Side-chain recognition between a nanobody and a bacterial DNA-binding protein

Target, a bacterial DNA-binding protein or one domain of it: MNQEVLDNLQLAERWKLIGTQTAIAKRFQRLRALPKSNPRHLKAFKIGNQARYRLLDIMEYEDRNAQRSRRTIGSNQASR

Starting binder, a nanobody (VHH) of 113 residues: DVQLVESGGGLVQPGGSLRLSCAASESIIGFGLMAWYRQGPGEQRELVAVIAVNGEALYADSVKGRFTISRDNAKNMVYLLMSNLRPEDTAVYYCNRYRGEPWGQGTQVTVSS

Co-folded model of the target and the binder:
């Protein structure tokens, strides 16, 4: 499969997130730490100590969570 | 409960083209990512192409530039346009949601001179 890979900056740009690189990285770290059963779990792998994201996994995440964006206001206000 | 039917396979010469179709009995928007897989003789099934609800697509390196996946969400159809076919593309092709099961019968594509 096409192995296009994103880093934190590229993922933040894709999702149009606003904030410092440190704040965004911490936000992604929290999403990666969620249980795999949680639909907001952000699947990643590591190159050295740096998180990387396969574009296919990001697309799956987006489809899964776009359908869930209509959940309660609390869920929509949570950092992803 | 498999309600996906693949069609459009056949025998084609190298360099030829085929268009595969996948008809779903249920909404493919609800399935999310849709995919084509293929399995050649004596080989494991491999992912060929994936398409998101919004039309964004990814391809295996072996087919990139030659194959085009598309979907018609209103008609619950997924397509695979295969161009510049090679003998190595010979396989049974299956449609499913990404990481879905069970598998349908598939459609045979044979590329031979």
């Amino acid at each position: 499969m096409n192995q296009e890979v994103l880093d934190n900056l590229q993922l933040a740009e894709r999702w149009k997130l606003i904030g410092t690189q440190t704040a965004i990285a911490k936000r992604f770290q929290r999403l990666r730490a969620l249980p795999k059963s949680n639909p907001r779990h952000l699947k990643a792998f590591k190159i050295g100590n740096q998180a990387r994201y396969r574009l296919l996994d990001i697309m799956e995440y987006e489809d899964r969570n776009a359908q869930r964006s209509r959940r309660t206001i609390g869920s929509n206000q949570a950092s992803r | 409960d498999v309600q996906l039917v693949e069609s459009g396979g056949g025998l084609v010469q190298p360099g030829g083209s085929l268009r595969l179709s996948c008809a779903a009995s249920e909404s493919i928007i609800g399935f999310g990512l849709m995919a084509w897989y293929r399995q050649g003789p004596g080989e494991q099934r491999e992912l060929v192409a994936v398409i998101a609800v919004n039309g964004e697509a990814l391809y295996a390196d072996s087919v990139k530039g030659r194959f085009t996946i598309s979907r018609d969400n209103a008609k619950n159809m997924v397509y695979l346009l295969m161009s510049n076919l090679r003998p190595e593309d010979t396989a049974v092709y299956y449609c499913n949601r990404y990481r879905g099961e069970p598998w349908g019968q598939g459609t045979q594509v044979t590329v031979s001179s």

The site combines helical target residues, including Arg14 and the stretch from Leu55 to Asp63, with loop residues such as Met1 and Lys43. The nanobody's Leu33 (CDR1), Val50 and Leu58 (CDR2) and Tyr98 (CDR3) together cover a nonpolar patch formed by the target's Leu55, Leu56 and Met59. Nearby, binder Glu56 forms a salt bridge with target Arg14, and binder Arg99 pairs with target Asp57 and Glu60. Framework residues Leu47 and Ala60 rest on the target's Met1.

Every structure and binding effect described here is predicted by computation rather than measured in a laboratory. Each round mutates the template, meaning the best design so far, and is compared with it. Residues are numbered sequentially along each chain, without an antibody numbering scheme.

Round 1. G32R, in CDR1, ranks worse. The binder's Gly32 only grazes target Asp63 and Gln67. Arginine could in principle complement the aspartate, but the variant has no reliable pose in which to check this. A long side chain may be hard to accommodate in the loop as it stands.

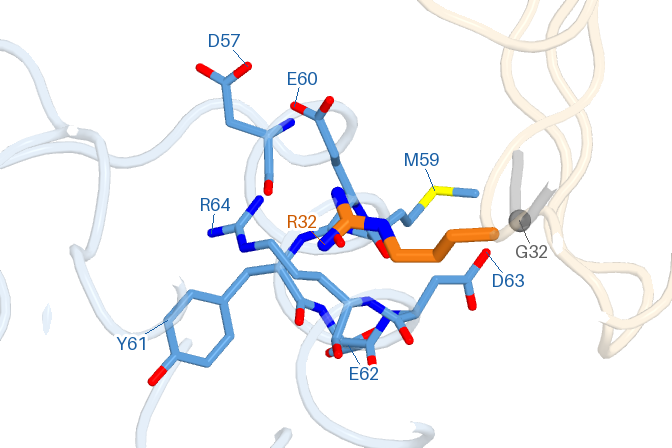
G32R overlaid on the template's pose near target Glu60, Asp63 and Arg64, with the old residue gray, the new one orange and target residues blue. These views use one predicted model apiece and draw its polar contacts as dashes; the description keeps to bonds found in a majority of the models.

Round 2. With E56I in CDR2, predicted binding is weaker. The binder's Glu56 pairs with target Arg14 and lies against Met59, although it is also near the like charge of Glu62. Isoleucine removes that repulsion but cannot form a salt bridge, and its pose is uncertain. The attraction probably outweighs the repulsion.

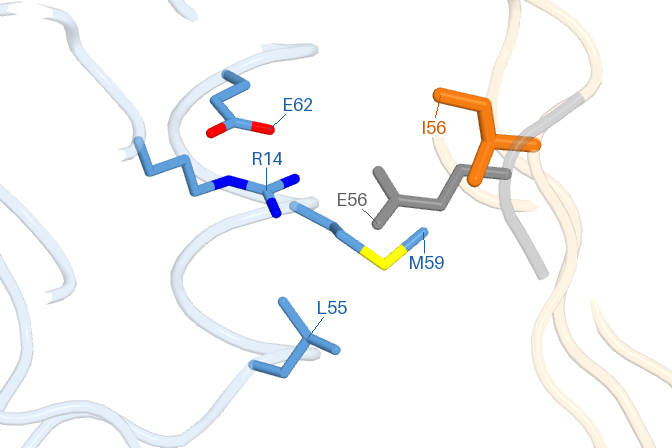
E56I beside target Arg14, Leu55, Met59 and Glu62.

Round 3. L33F, in CDR1, is computed to be unfavorable. The binder's Leu33 sits against target Met59 and Glu60, while its backbone hydrogen-bonds to Asp63. Phenylalanine is also nonpolar, yet yields no dependable pose, perhaps because its rigid ring is too bulky here.

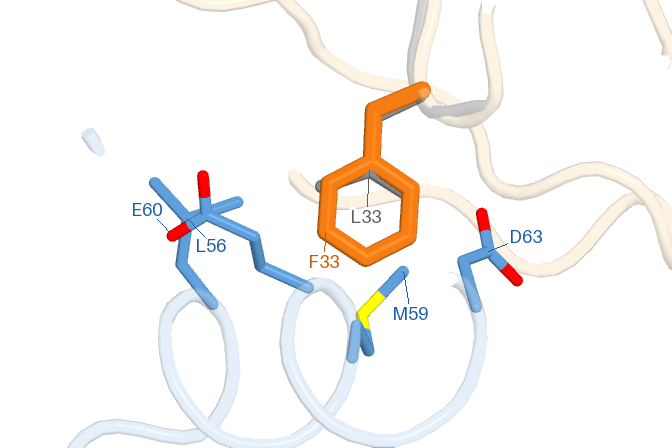
L33F laid over the template's pose, with target Leu56, Met59, Glu60 and Asp63.

Round 4. L33N, at the same position, ranks worse, and its placement is again uncertain. Asparagine roughly keeps leucine's branched outline but presents a polar amide to target Met59. Taken with round 3, this suggests that both shape and nonpolar character matter.

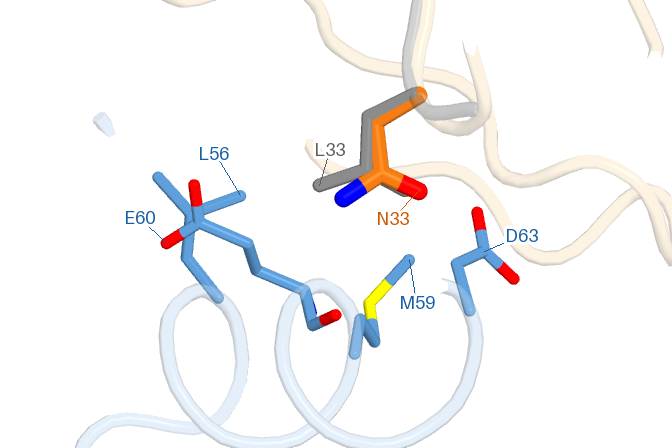
L33N superimposed on the template's pose near target Leu56, Met59, Glu60 and Asp63.

Round 5. I28T, in CDR1, ranks better and becomes the template. Neither isoleucine nor threonine makes a lasting contact with the target, and elsewhere binder Arg99 loses its salt bridge to target Asp57. The contacts do not explain the gain, which may come indirectly from the loop's conformation.

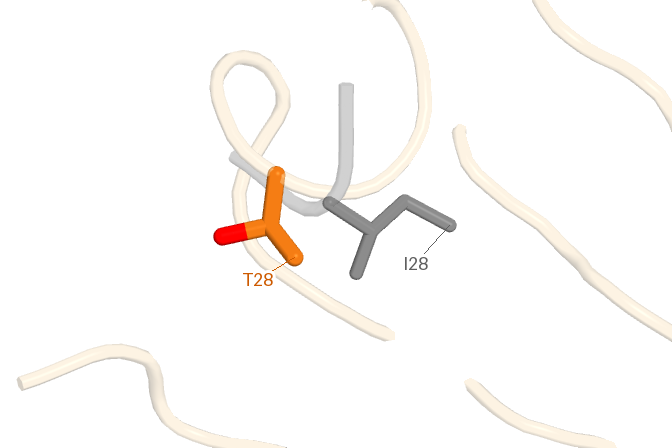
I28T, with no target residue near enough to be drawn.

Round 6. Predicted binding is much weaker with L33H. In this template, the binder's Leu33 fits against target Met59, Glu60 and Asp63. Histidine gives no trustworthy pose, possibly because it combines the drawbacks of a rigid ring and a polar side chain.

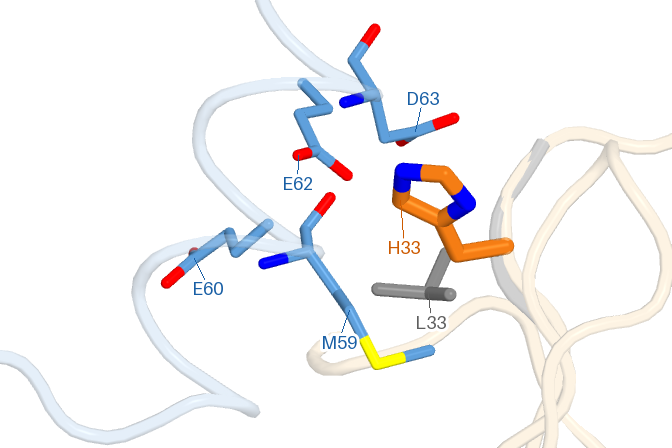
L33H placed on the template's pose beside target Met59, Glu60, Glu62 and Asp63.

Round 7. A52Y, in CDR2, is computed to be unfavorable. The binder's Ala52 hardly reaches target Met59, whereas tyrosine lies against Met59, Glu62 and Asp63 and hydrogen-bonds to the Asp63 backbone. Binder Glu56 also ceases to crowd target Glu62. These apparent gains leave the result unexplained, and show that more contact need not mean a better design.

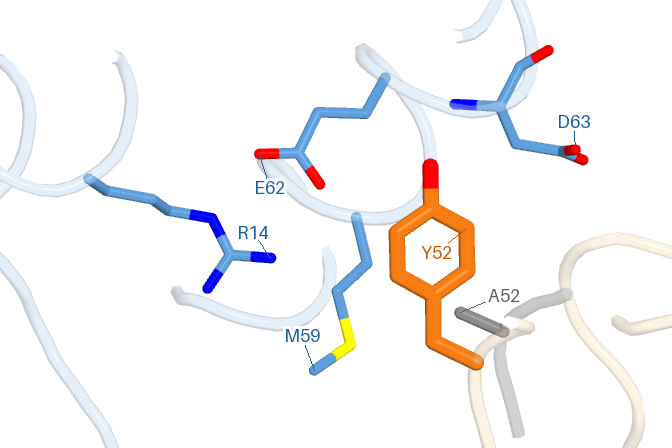
A52Y with target Arg14, Met59, Glu62 and Asp63.

Round 8. The CDR2 pair E56N and Y59H ranks worse. The binder's shorter, neutral Asn56 merely brushes target Arg14 and Met59, and His59 loses tyrosine's faint contact with target Met1. Binder Arg99 regains its bridge to target Asp57. Losing the Arg14 pairing is a plausible cause, but the mutations' effects cannot be separated.

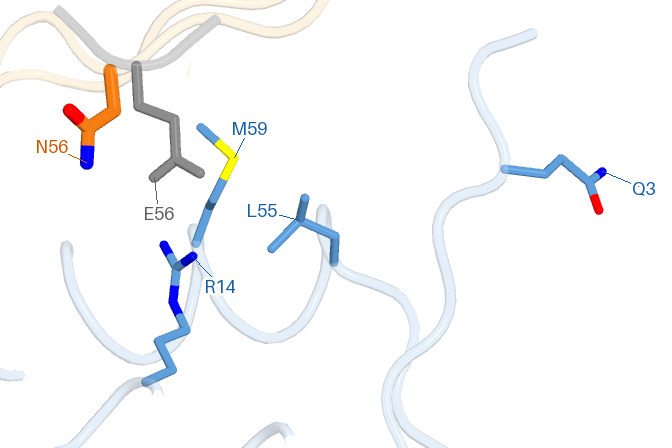
E56N near target Gln3, Arg14, Leu55 and Met59.

Round 9. E56D ranks far worse. Aspartate keeps the negative charge but is one methylene shorter, and no reliable pose emerges. Glutamate's length is probably needed to reach target Arg14 while lying along Met59, so even a conservative exchange can be costly.

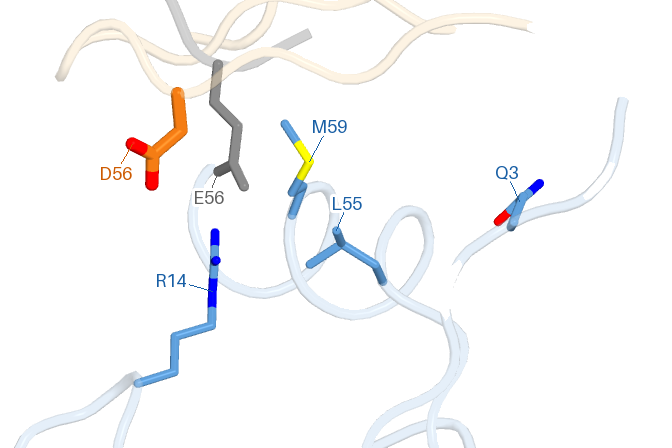
E56D among target Gln3, Arg14, Leu55 and Met59.

Round 10. With R99K in CDR3, predicted binding is stronger, and the mutation joins the template. The binder's Arg99 bridges to target Glu60 and packs against it, but lies close to the positive Lys43. Lysine keeps the salt bridge without the packing or that close approach. Reduced repulsion may account for the gain.

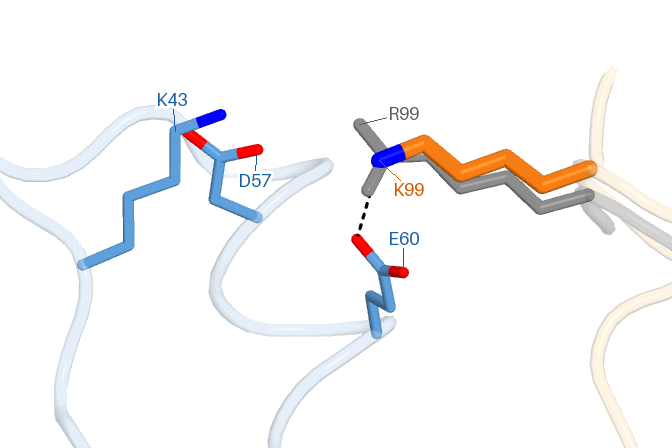
R99K with target Lys43, Asp57 and Glu60.

Round 11. L58V, in CDR2, leaves the ranking essentially unchanged and is not kept. Like leucine, valine contacts target Leu55, Leu56 and Met59, and it also meets Met1. This part of the nonpolar patch appears to accept either aliphatic side chain.

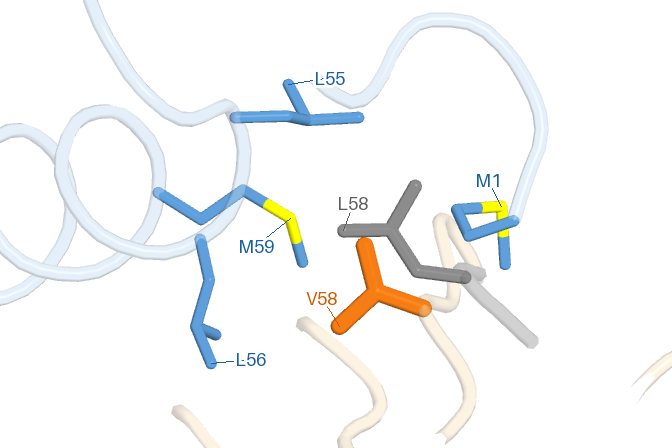
L58V against target Met1, Leu55, Leu56 and Met59.

Round 12. E56V is computed to be strongly unfavorable. Valine is short and uncharged, cannot pair with target Arg14, and leaves the pose unresolved. The isoleucine, aspartate and valine variants together suggest that binder position 56 needs both reach and negative charge.

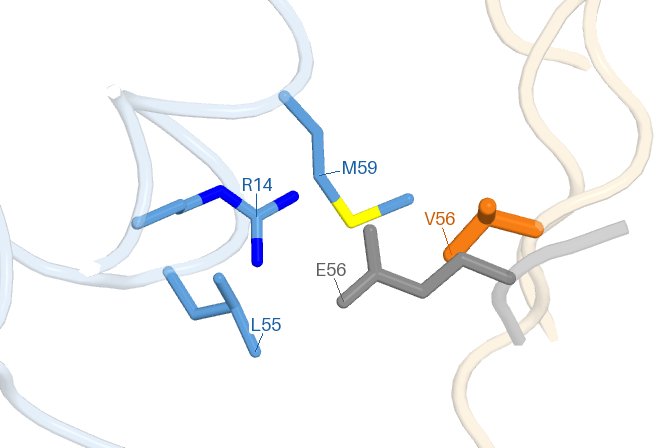
E56V beside target Arg14, Leu55 and Met59.

Round 13. L33R ranks far worse. Target Glu60 and Asp63 might seem to invite a positive charge, but the binder's Leu33 also covers Met59, and arginine produces no credible pose. As with the earlier replacements, the likely loss is a compact nonpolar fit.

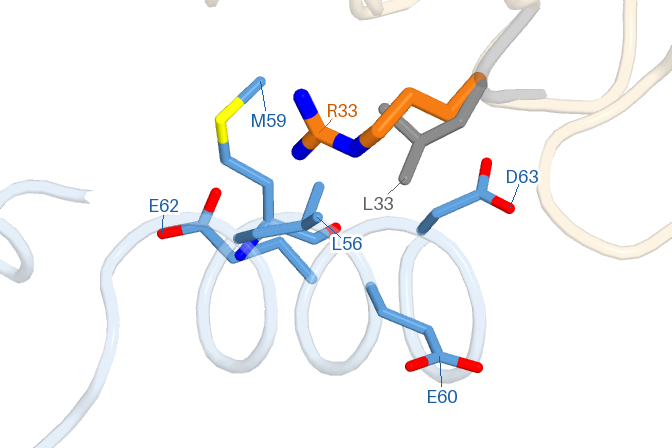
L33R overlaid on the template's pose among target Leu56, Met59, Glu60, Glu62 and Asp63.

Round 14. F31T and G32R, neighbors in CDR1, together rank better, and both enter the template. The binder's Thr31 only skims target Asp63, as phenylalanine did, but Arg32 forms a salt bridge with it. Binder Leu33 recovers its backbone hydrogen bond to Asp63, while Lys99 loses its bridge to target Glu60. G32R alone ranked worse in round 1, so its effect evidently depends on context. The smaller neighbor may let arginine settle, although I28T and R99K have also been added since.

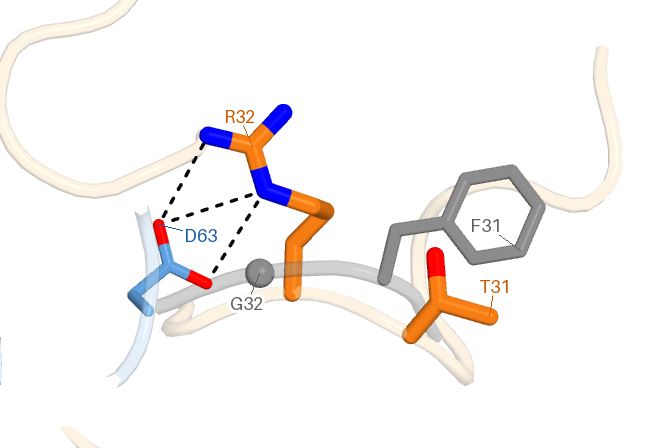
F31T and G32R next to target Asp63.

Round 15. R32T makes predicted binding much weaker. Threonine gives up the salt bridge and scarcely contacts target Asp63, and the return of binder Lys99's bridge to target Glu60 does not compensate. This single mutation isolates Arg32 as a major contributor in the current template, probably through its charge pairing.

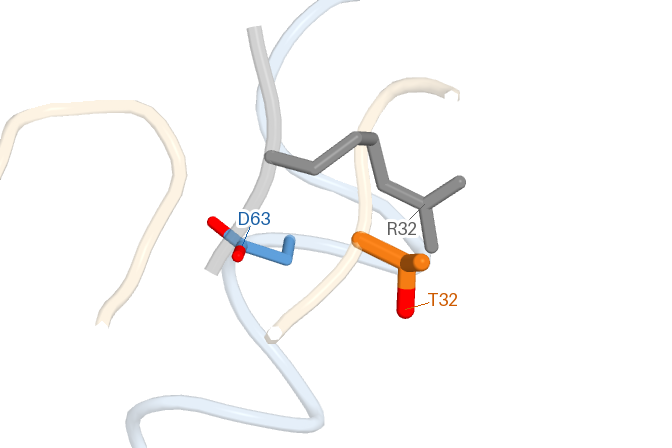
R32T beside target Asp63.

Round 16. A52S in CDR2, combined with Y98T in CDR3, is computed to be unfavorable. The binder's Ser52 remains as marginal to target Met59 as alanine was. Thr98 keeps contact with target Glu60 and adds a hydrogen bond to it, but loses tyrosine's packing on Leu56. Elsewhere, binder Leu58 reaches target Met1, while framework Asp61 loses the hydrogen bond and packing it has with target Asn2 in the template. Uncovering Leu56 may be the cost, though neither mutation is tested alone.

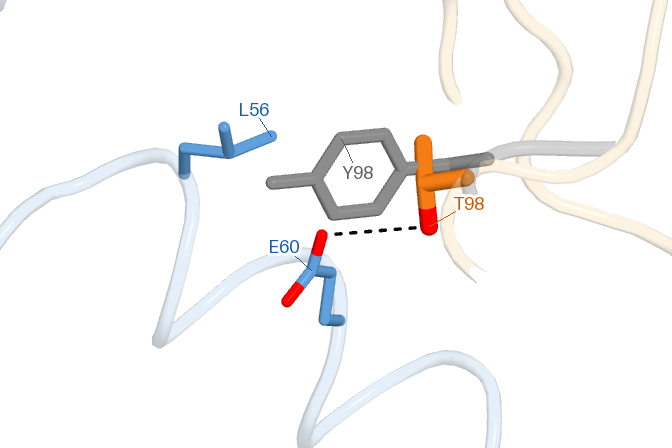
Y98T with target Leu56 and Glu60.

Round 17. V50Y, in CDR2, ranks far worse. Both valine and tyrosine rest on target Leu56, but in the variant the binder's framework Leu47 no longer packs against target Met1. The large ring may act as a wedge, disturbing the fit of the adjacent framework.

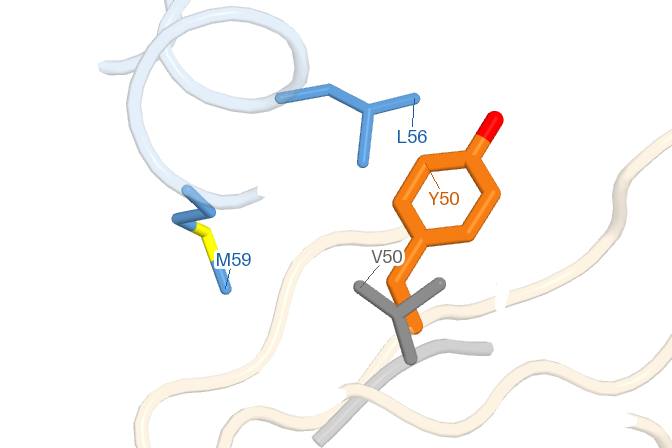
V50Y against target Leu56 and Met59.

Round 18. Predicted binding is weaker with T31Y. The binder's Thr31 makes only slight contact with target Asp63, whereas Tyr31 packs against Arg70 and forms a hydrogen bond to Gln67 through its own backbone. These additions do not explain the decline, which is nevertheless consistent with a small neighbor suiting binder Arg32.

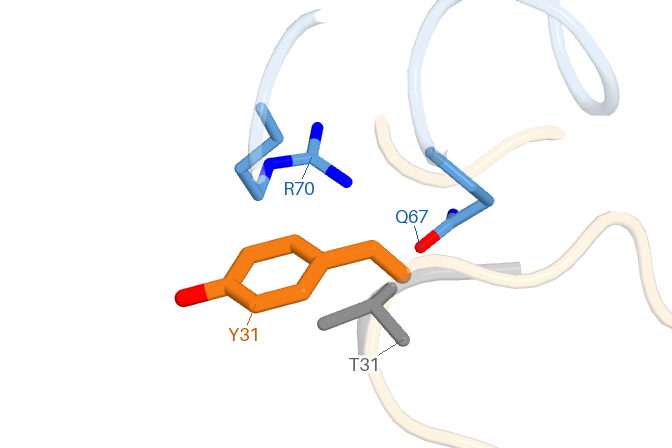
T31Y near target Gln67 and Arg70.

Round 19. Y59V, in CDR2, is computed to be about neutral, and the template stays as it is. Tyrosine lightly touches target Met1 and Asn2, while valine forms a main-chain hydrogen bond with Asn2. Binder Asp61 loses its own hydrogen bond to Asn2, and binder Thr31 and Arg32 gain contacts with target Gln67. The gains and losses may simply cancel.

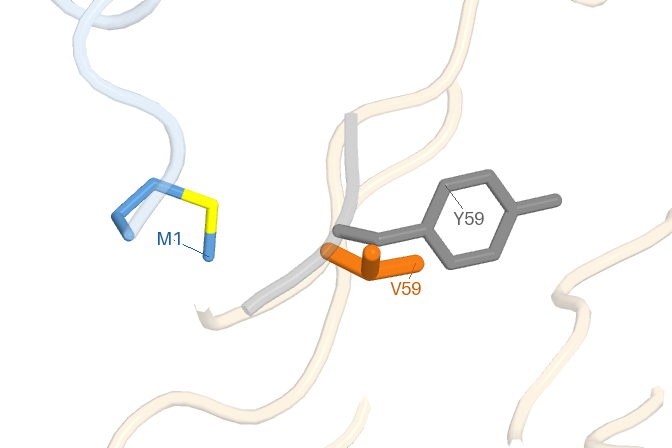
Y59V beside target Met1.

The best design overall is the template from round 14, carrying I28T, F31T, G32R and R99K. It ranks far better than the starting nanobody, and its interface is predicted with confidence.

Final sequence: DVQLVESGGGLVQPGGSLRLSCAASESTIGTRLMAWYRQGPGEQRELVAVIAVNGEALYADSVKGRFTISRDNAKNMVYLLMSNLRPEDTAVYYCNRYKGEPWGQGTQVTVSS

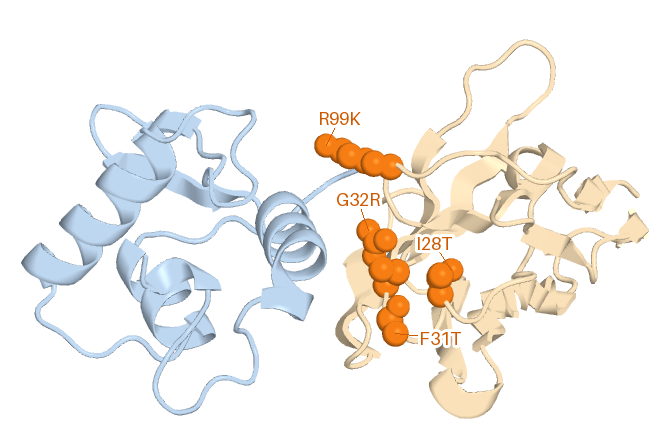
The whole final complex, with the target pale blue, the binder pale orange and side chains that differ from the start as orange spheres.

For this target, the predictions favor a closely fitted nonpolar center flanked by salt bridges. The target's Leu55, Leu56 and Met59 are best covered by leucine at binder position 33, a small aliphatic residue such as valine at 50, leucine or valine at 58 and, less certainly, tyrosine at 98. On the flanks, target Arg14 calls for the length and charge of glutamate at binder position 56, and target Asp63 for arginine at 32, favored here with threonine at 31. Framework Leu47 and Asp61 complete the interface at target Met1 and Asn2.

The predictions also prefer threonine at binder position 28, for no evident reason, and lysine over arginine at 99, although in the final design that lysine lies near target Lys43 and lacks its Glu60 bridge. They disfavor aromatic, polar or charged replacements for binder Leu33, shorter or uncharged replacements for Glu56, and tyrosine at positions 31, 50 and 52, even where the ring adds contacts.